The target is a proteinase inhibitor I42 chagasin domain-containing protein from Stenotrophomonas.

Target sequence: MVGCKGGDGQDGPGAAPAAATPPVLVLNRDDDGRPVQVLTGQRVEVRLPAHSASGYRCWLRATPSSLLDLEQEPARVAGAHAWRFRALAAGQGELLFECGQELGSSERRVFAFHMRVR

Starting minibinder: MPILLQDPRNDRAFLVRRDGDDYLVIRFSLGGAKPFRLSREELEYRFYGYAPSIYEAVLRLLEANQ

The two are predicted to dock like this:
């Protein structure tokens, strides 16, 4: 007889109804420059590094405000700083962040997320 | 001494002033104005994600009220 001790035993619940609550779409630096498909009403969370000891940080440079609403509740998530948005309307636009070190600031980088909201 | 922070690329502006041990913030957007109260730590943390000119203005406010 088999011992079925898999911690969370019953991972056989039916799939959650996707139509009722779309999952939060999480983006990071690997999504830079790629198209990002998003549904109207879906939340999007962007996680970018925040290292206070080195002075490296990221900030929101520009939001395509007709498409995305910034919920204004940044949070620290596993050594990162997170922004949450809600997709408002169908369309396309770029969500831009800029990152760099505050002291010296010679190495600024722009992240561009190509948002496609439907 | 309130300060005005302008972030037009994100359709936001903020009026920030100290009130006791906390800070009163009014956020202005195209949908209207929303007031809220933040601790010192929350104010710094919240504006850490904004452009350097905005964040530096917040740091100057926090330093003036130490």

All structures and effects on binding described here are computed, not measured, and reflect how a prediction judges each interface.

The first step makes two mutations in the binder, G31R and Y48E, and the variant ranks higher than the start. Loop residue G31 has no lasting contact, whereas R31 hydrogen-bonds to the backbone of target S65 and rests against target S65, D69 and L88. In helix 1, Y48 lies against target R57 and H81. E48 keeps the backbone hydrogen bond to R57 and the contact with H81, adding a hydrogen bond to H81 and a salt bridge with target R76. An acid plausibly suits this arginine-flanked patch, but the binder also shifts, and neither mutation can be credited alone. Both are carried forward.

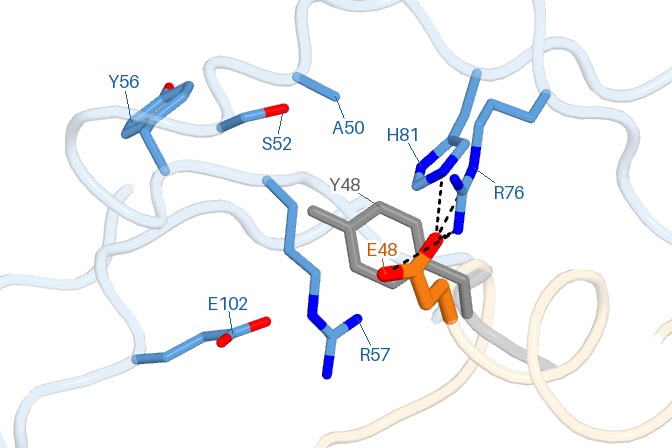
Y48E near target R57, R76 and H81, with the old side chain in gray, the new one in orange and target residues in blue. Dashes in these pictures mark polar contacts in a single prediction; the description keeps to bonds found in a majority of the models.

Step two tries R9W, which is expected to give a much weaker binder than the best design so far. The binder's loop residue R9 sits close to target R61, so removing one of two positive charges might seem helpful. With tryptophan, however, the binder cannot be placed reliably. The bulky ring may fit poorly, though the contacts do not settle the cause. R9 stays.

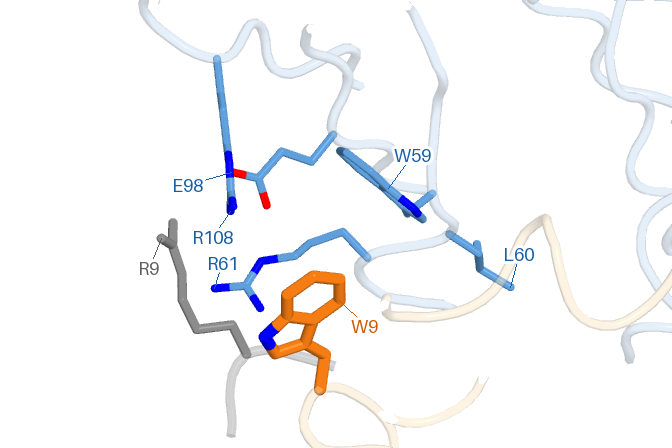
R9W beside target W59, L60 and R61.

With D11N, R27E and R46F together in step three, the modelled interface deteriorates sharply. Beforehand, D11 in binder strand 2 hydrogen-bonds to the target backbone at R61 and T63. R27 in strand 3 forms a salt bridge with target E73, and R46 in helix 1 bonds to the backbone of target E73 and P74. The variant has no dependable binding mode. Removing two arginines and adding an acid near E73 is a likely cause, although the effects cannot be separated. None is kept.

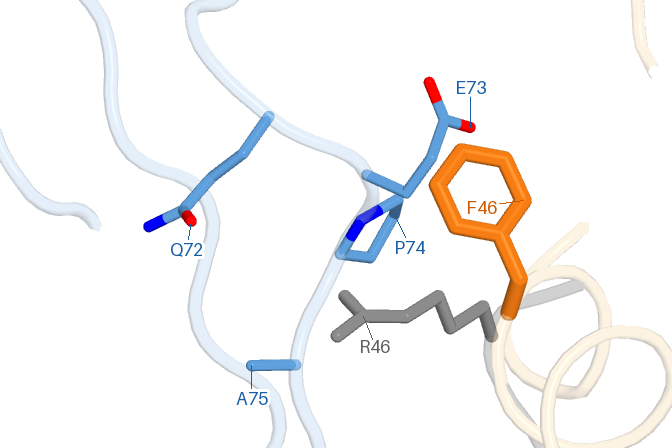
R46F laid onto the earlier design's pose, near target Q72, E73, P74 and A75.

Step four introduces N10E, and the result is expected to be a stronger binder. In this binder loop, N10 hydrogen-bonds to the backbone of target L60, while E10 only grazes target L60 and R61. Elsewhere, binder Y50 settles against target L70, and binder D11 loses its backbone bond with R61. A negative charge may be welcome near that arginine, but no salt bridge appears, and the contacts do not clearly explain the gain. E10 joins R31 and E48 in the best design so far.

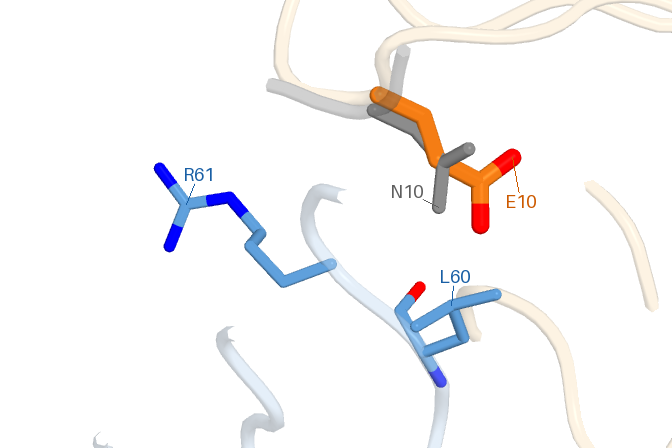
N10E next to target L60 and R61.

Y45F, in step five, leaves the ranking about the same. Y45 in binder helix 1 leans on target R76, and phenylalanine, the same ring without the hydroxyl, meets it only lightly. The hydroxyl therefore seems to contribute little in this design. With nothing gained, Y45 is retained.

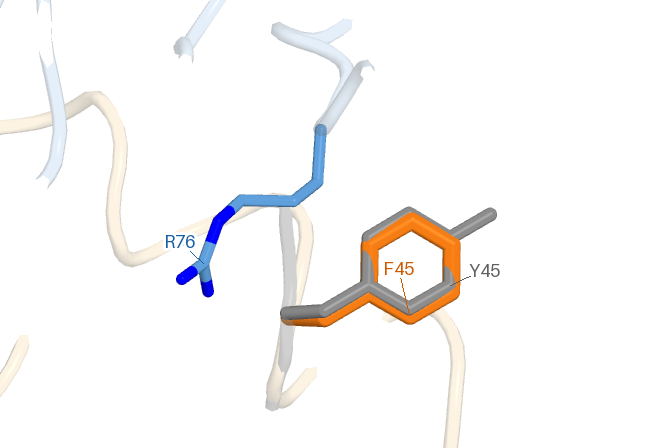
Y45F beside target R76.

In step six, the A51Y variant ranks far lower. A51, in the loop between the binder's helices, just brushes target R57 and W59, and with tyrosine there the prediction finds no convincing arrangement of the two proteins. A position with little contact does not necessarily have room to spare, and this one may be too tight for a ring. The alanine remains.

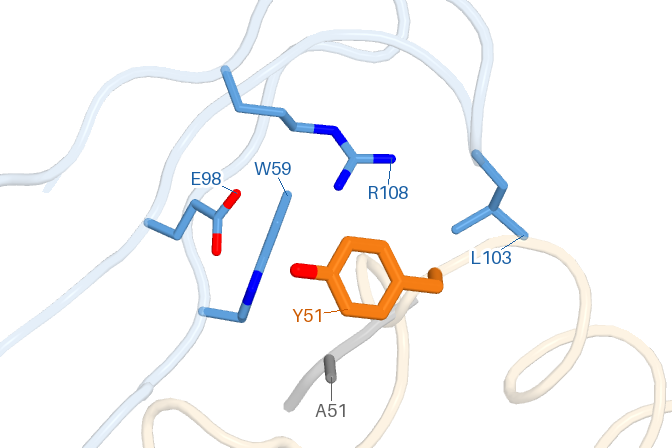
A51Y laid onto the earlier design's pose, with target W59, E98, L103 and R108.

Step seven pairs E48K with G49A, and the modelled interface deteriorates. Binder E48 has its salt bridge to target R76 and its bonds to target R57 and H81, while the backbone of neighboring G49 hydrogen-bonds to target W83 and the backbone of target L60. In the variant, the binder sits differently and neither position holds a contact. Lysine could be repelled by the target's arginines, and alanine's methyl group could obstruct the close approach of the backbones. Both mutations are dropped.

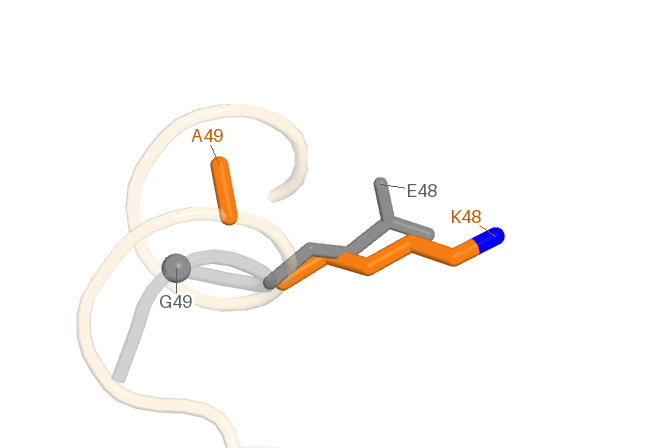
G49A and E48K, with the old binder laid onto the new pose and no target residue near enough to draw.

Step eight combines E10D and F36W, giving what is expected to be a far weaker binder. Binder E10 only skims target L60 and R61, and F36 in strand 4 lies against target E73. Each mutation preserves the chemical class, one shortening an acid and the other enlarging an aromatic ring, yet no trustworthy complex emerges. The contacts do not reveal which is responsible, and neither is adopted.

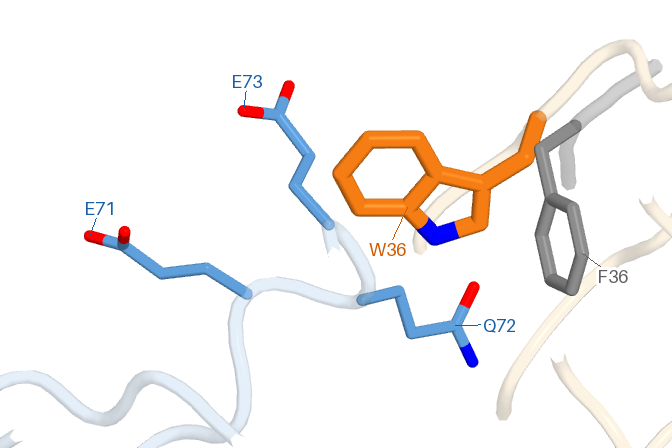
F36W near target E71, Q72 and E73.

G49A and A51Y come together in step nine, and the design ranks lower. Binder A49 touches target R76 in place of glycine's hydrogen bonds to target L60 and W83, and Y51 finds no stable partner. The binder shifts, bringing its R9 and E10 against target W59 while its R31 leaves target L88. This again suggests that position 49 has little room, though it does not explain why the pair costs less than A51Y alone. The best design so far is unchanged.

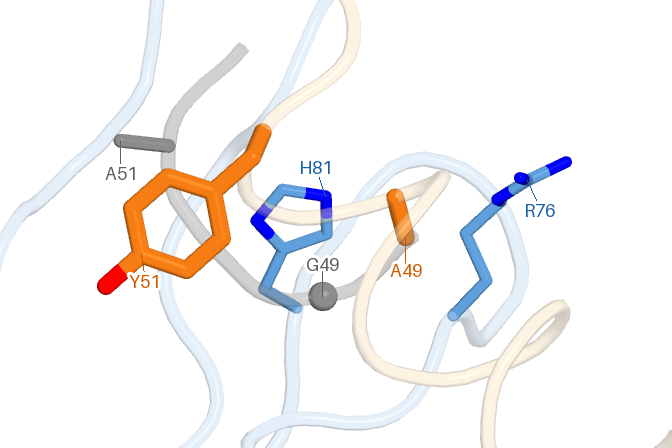
G49A and A51Y with target R76 and H81, the old binder laid onto the new pose.

Step ten applies E10N, L38Y and Y45F, and the modelled interface deteriorates badly. Binder N10, like E10, hardly reaches target L60 and R61, and F45 loosens the contact with target R76. In strand 4, L38 has no regular partner, whereas Y38 lies against target Q72 and E73 and bonds to the E73 backbone. Meanwhile, binder F36 loses E73, and binder Y50 trades target L70 for E73. The new tyrosine may disturb its neighbors, but it is not tested alone. Added contacts need not add up to a better design, and all three mutations are set aside.

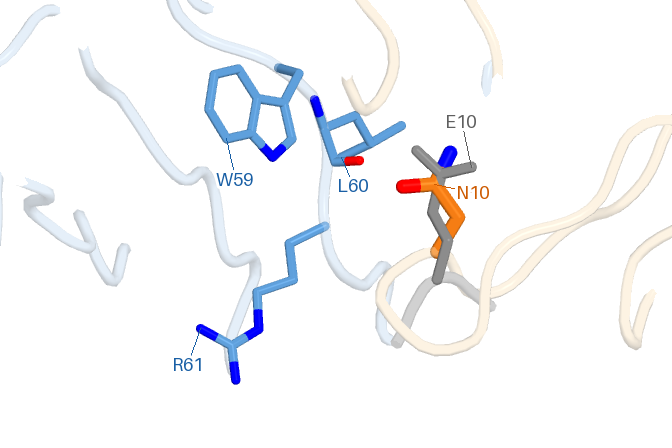
E10N beside target W59, L60 and R61.

The variant in step eleven carries E10W and D11E and ranks much lower. Binder E10 makes only glancing contact, but D11 rests on target A62 and bonds to the backbone of target T63. After the mutations, the binder's placement is uncertain. A large ring beside a lengthened acid may be more than this short turn can fit against the target. E10 and D11 stay.

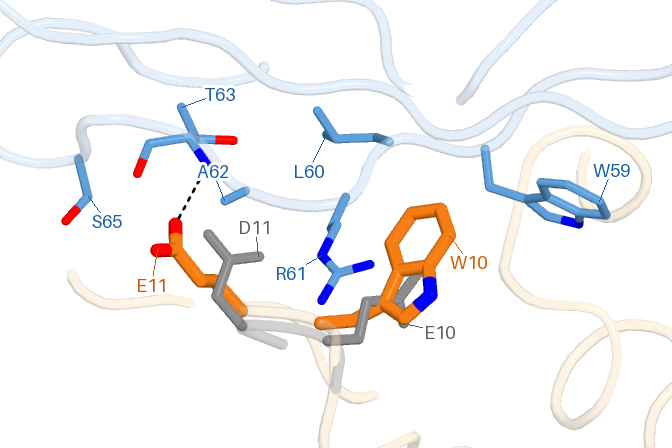
E10W and D11E along target W59 to T63 and S65.

Step twelve tests P52G, and a much weaker binder is expected. P52, in binder helix 2, sits against target W59 and L103, and glycine keeps neither contact. The binder moves, and its R46 loses the bonds to the backbone of target E73 and P74. Proline offers both a nonpolar ring and a rigid backbone, so either loss could matter. The proline is kept.

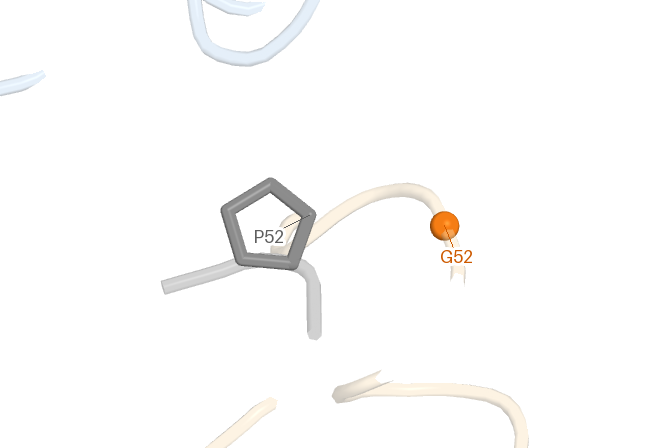
P52G, with the old binder laid onto the new pose and no target residue within drawing distance.

With G49Y in step thirteen, the modelled interface deteriorates greatly. The tyrosine contacts target R57, P74 and H81, and its backbone bonds to R57, but glycine's bonds to target L60 and W83 disappear. As the binder shifts, its E48 also loses its backbone bond to R57. The ring appears to gain its contacts by pushing helix 1 out of place, and G49 is retained.

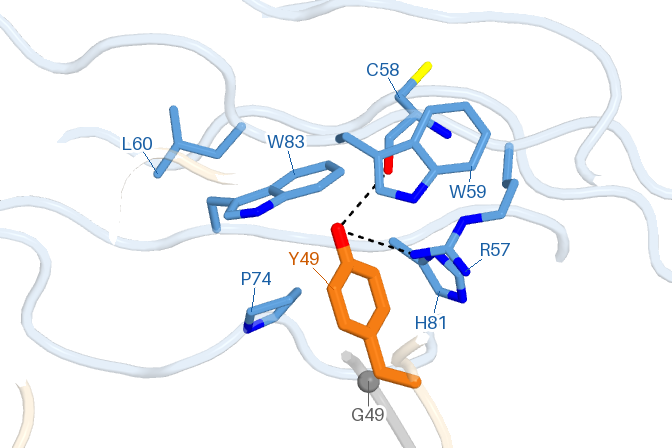
G49Y among target R57, L60, P74, H81 and W83, the old binder laid onto the new pose.

Step fourteen applies E10N, R12L and Y45F, and the design ranks higher. Where E10 is only in light contact, binder N10 hydrogen-bonds along the target backbone from L60 to T63 and to the T63 side chain. In strand 2, R12 touches target L60 and bonds to T63, whereas L12 merely grazes target L70. Binder F45 rests on target A75 and R76, and binder D11 moves from target A62 and T63 to S65.

Step ten also includes E10N and Y45F, but with R12 and Y38 present, that asparagine network does not form. Leucine may therefore help by vacating space for the asparagine's amide, which can both donate and accept hydrogen bonds, although R12L is not tested alone. All three mutations enter the best design so far.

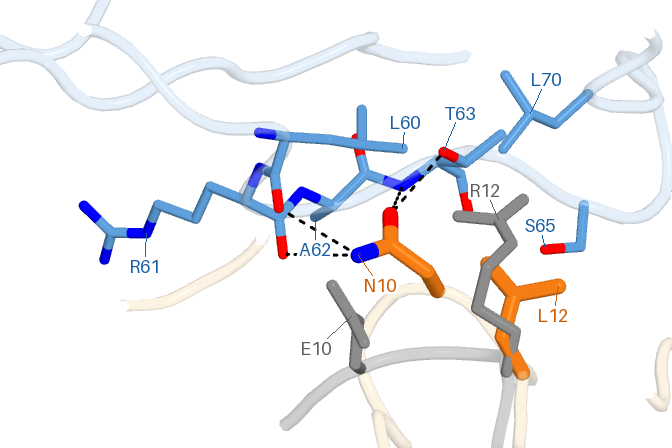
E10N and R12L near target L60 to T63, S65 and L70, the old binder laid onto the new pose.

Step fifteen brings L12H, R46H and G49Q, and this variant is expected to be a far weaker binder. Binder L12 lies at the edge of target L70, R46 rests against target E73, and G49 bonds to target L60 and W83. With the three replaced, no reliable complex is predicted. Losing the glycine is a plausible cause given the other variants at position 49, but either histidine could contribute. None is carried forward.

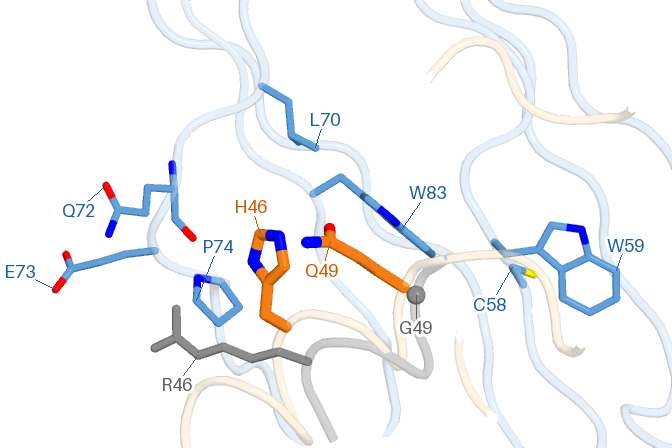
G49Q and R46H with target W59, L70, E73, P74 and W83.

In step sixteen, R27E on its own ranks far lower. Binder R27 lies against target L70, bonds to its backbone and forms a salt bridge with target E73. With glutamate, the binder has no well-defined position. The reversal removes a hydrogen-bond donor and probably turns attraction to E73 into repulsion, which may also account for much of the result in step three. R27 stays.

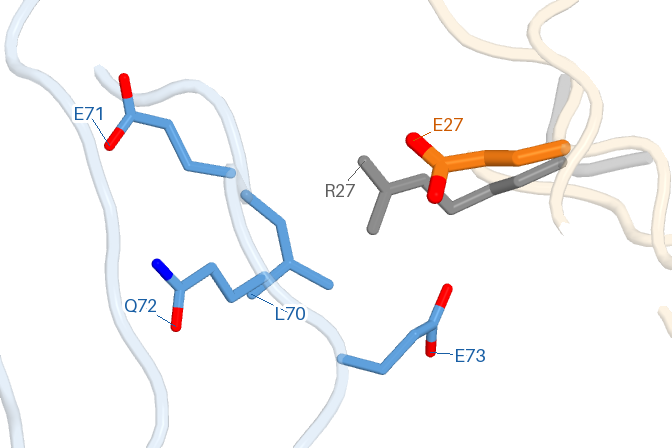
R27E laid onto the earlier design's pose, beside target L70, E71, Q72 and E73.

The best design overall is the one from step fourteen. It differs from the start by R12L, G31R, Y45F and Y48E, with position 10 back at asparagine. It ranks far higher than the start, and its interface is predicted with confidence.

Final sequence: MPILLQDPRNDLAFLVRRDGDDYLVIRFSLRGAKPFRLSREELEFRFEGYAPSIYEAVLRLLEANQ

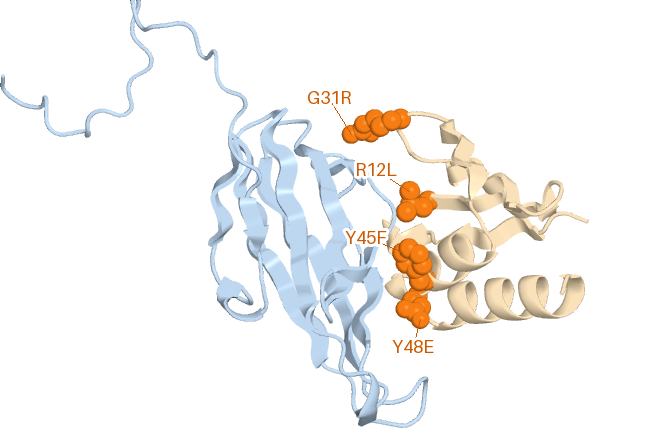
The whole final complex, with the target in pale blue, the binder in pale orange and side chains that differ from the start as orange spheres.

Against this target, the predictions favor a binder that brings the end of helix 1 close to the target's strands. That means glycine at binder position 49, bonding to target L60 and W83, a small residue such as alanine at 51, and proline at 52 against target W59. Binder Y50 covers target L70, E73 and P74, and either tyrosine or phenylalanine serves at position 45 beside target R76.

Around this center, the favored charges complement the target: arginine at binder position 27 facing target E73, with binder R46 alongside, and glutamate at 48 facing target R76 and H81. Binder R31, introduced together with E48, reaches target S65 and L88. Along target L60 to S65, the top-ranked combination is N10 and D11 for hydrogen bonding, with leucine at 12.

The predictions disfavor an acid at binder position 27, tryptophan at 9, tyrosine at 49 or 51, and glycine at 52. Every variant that replaces G49 ranks lower, as do those that alter D11, F36, L38 or R46 or put lysine at 48, although the evidence for these latter mutations comes only from combinations.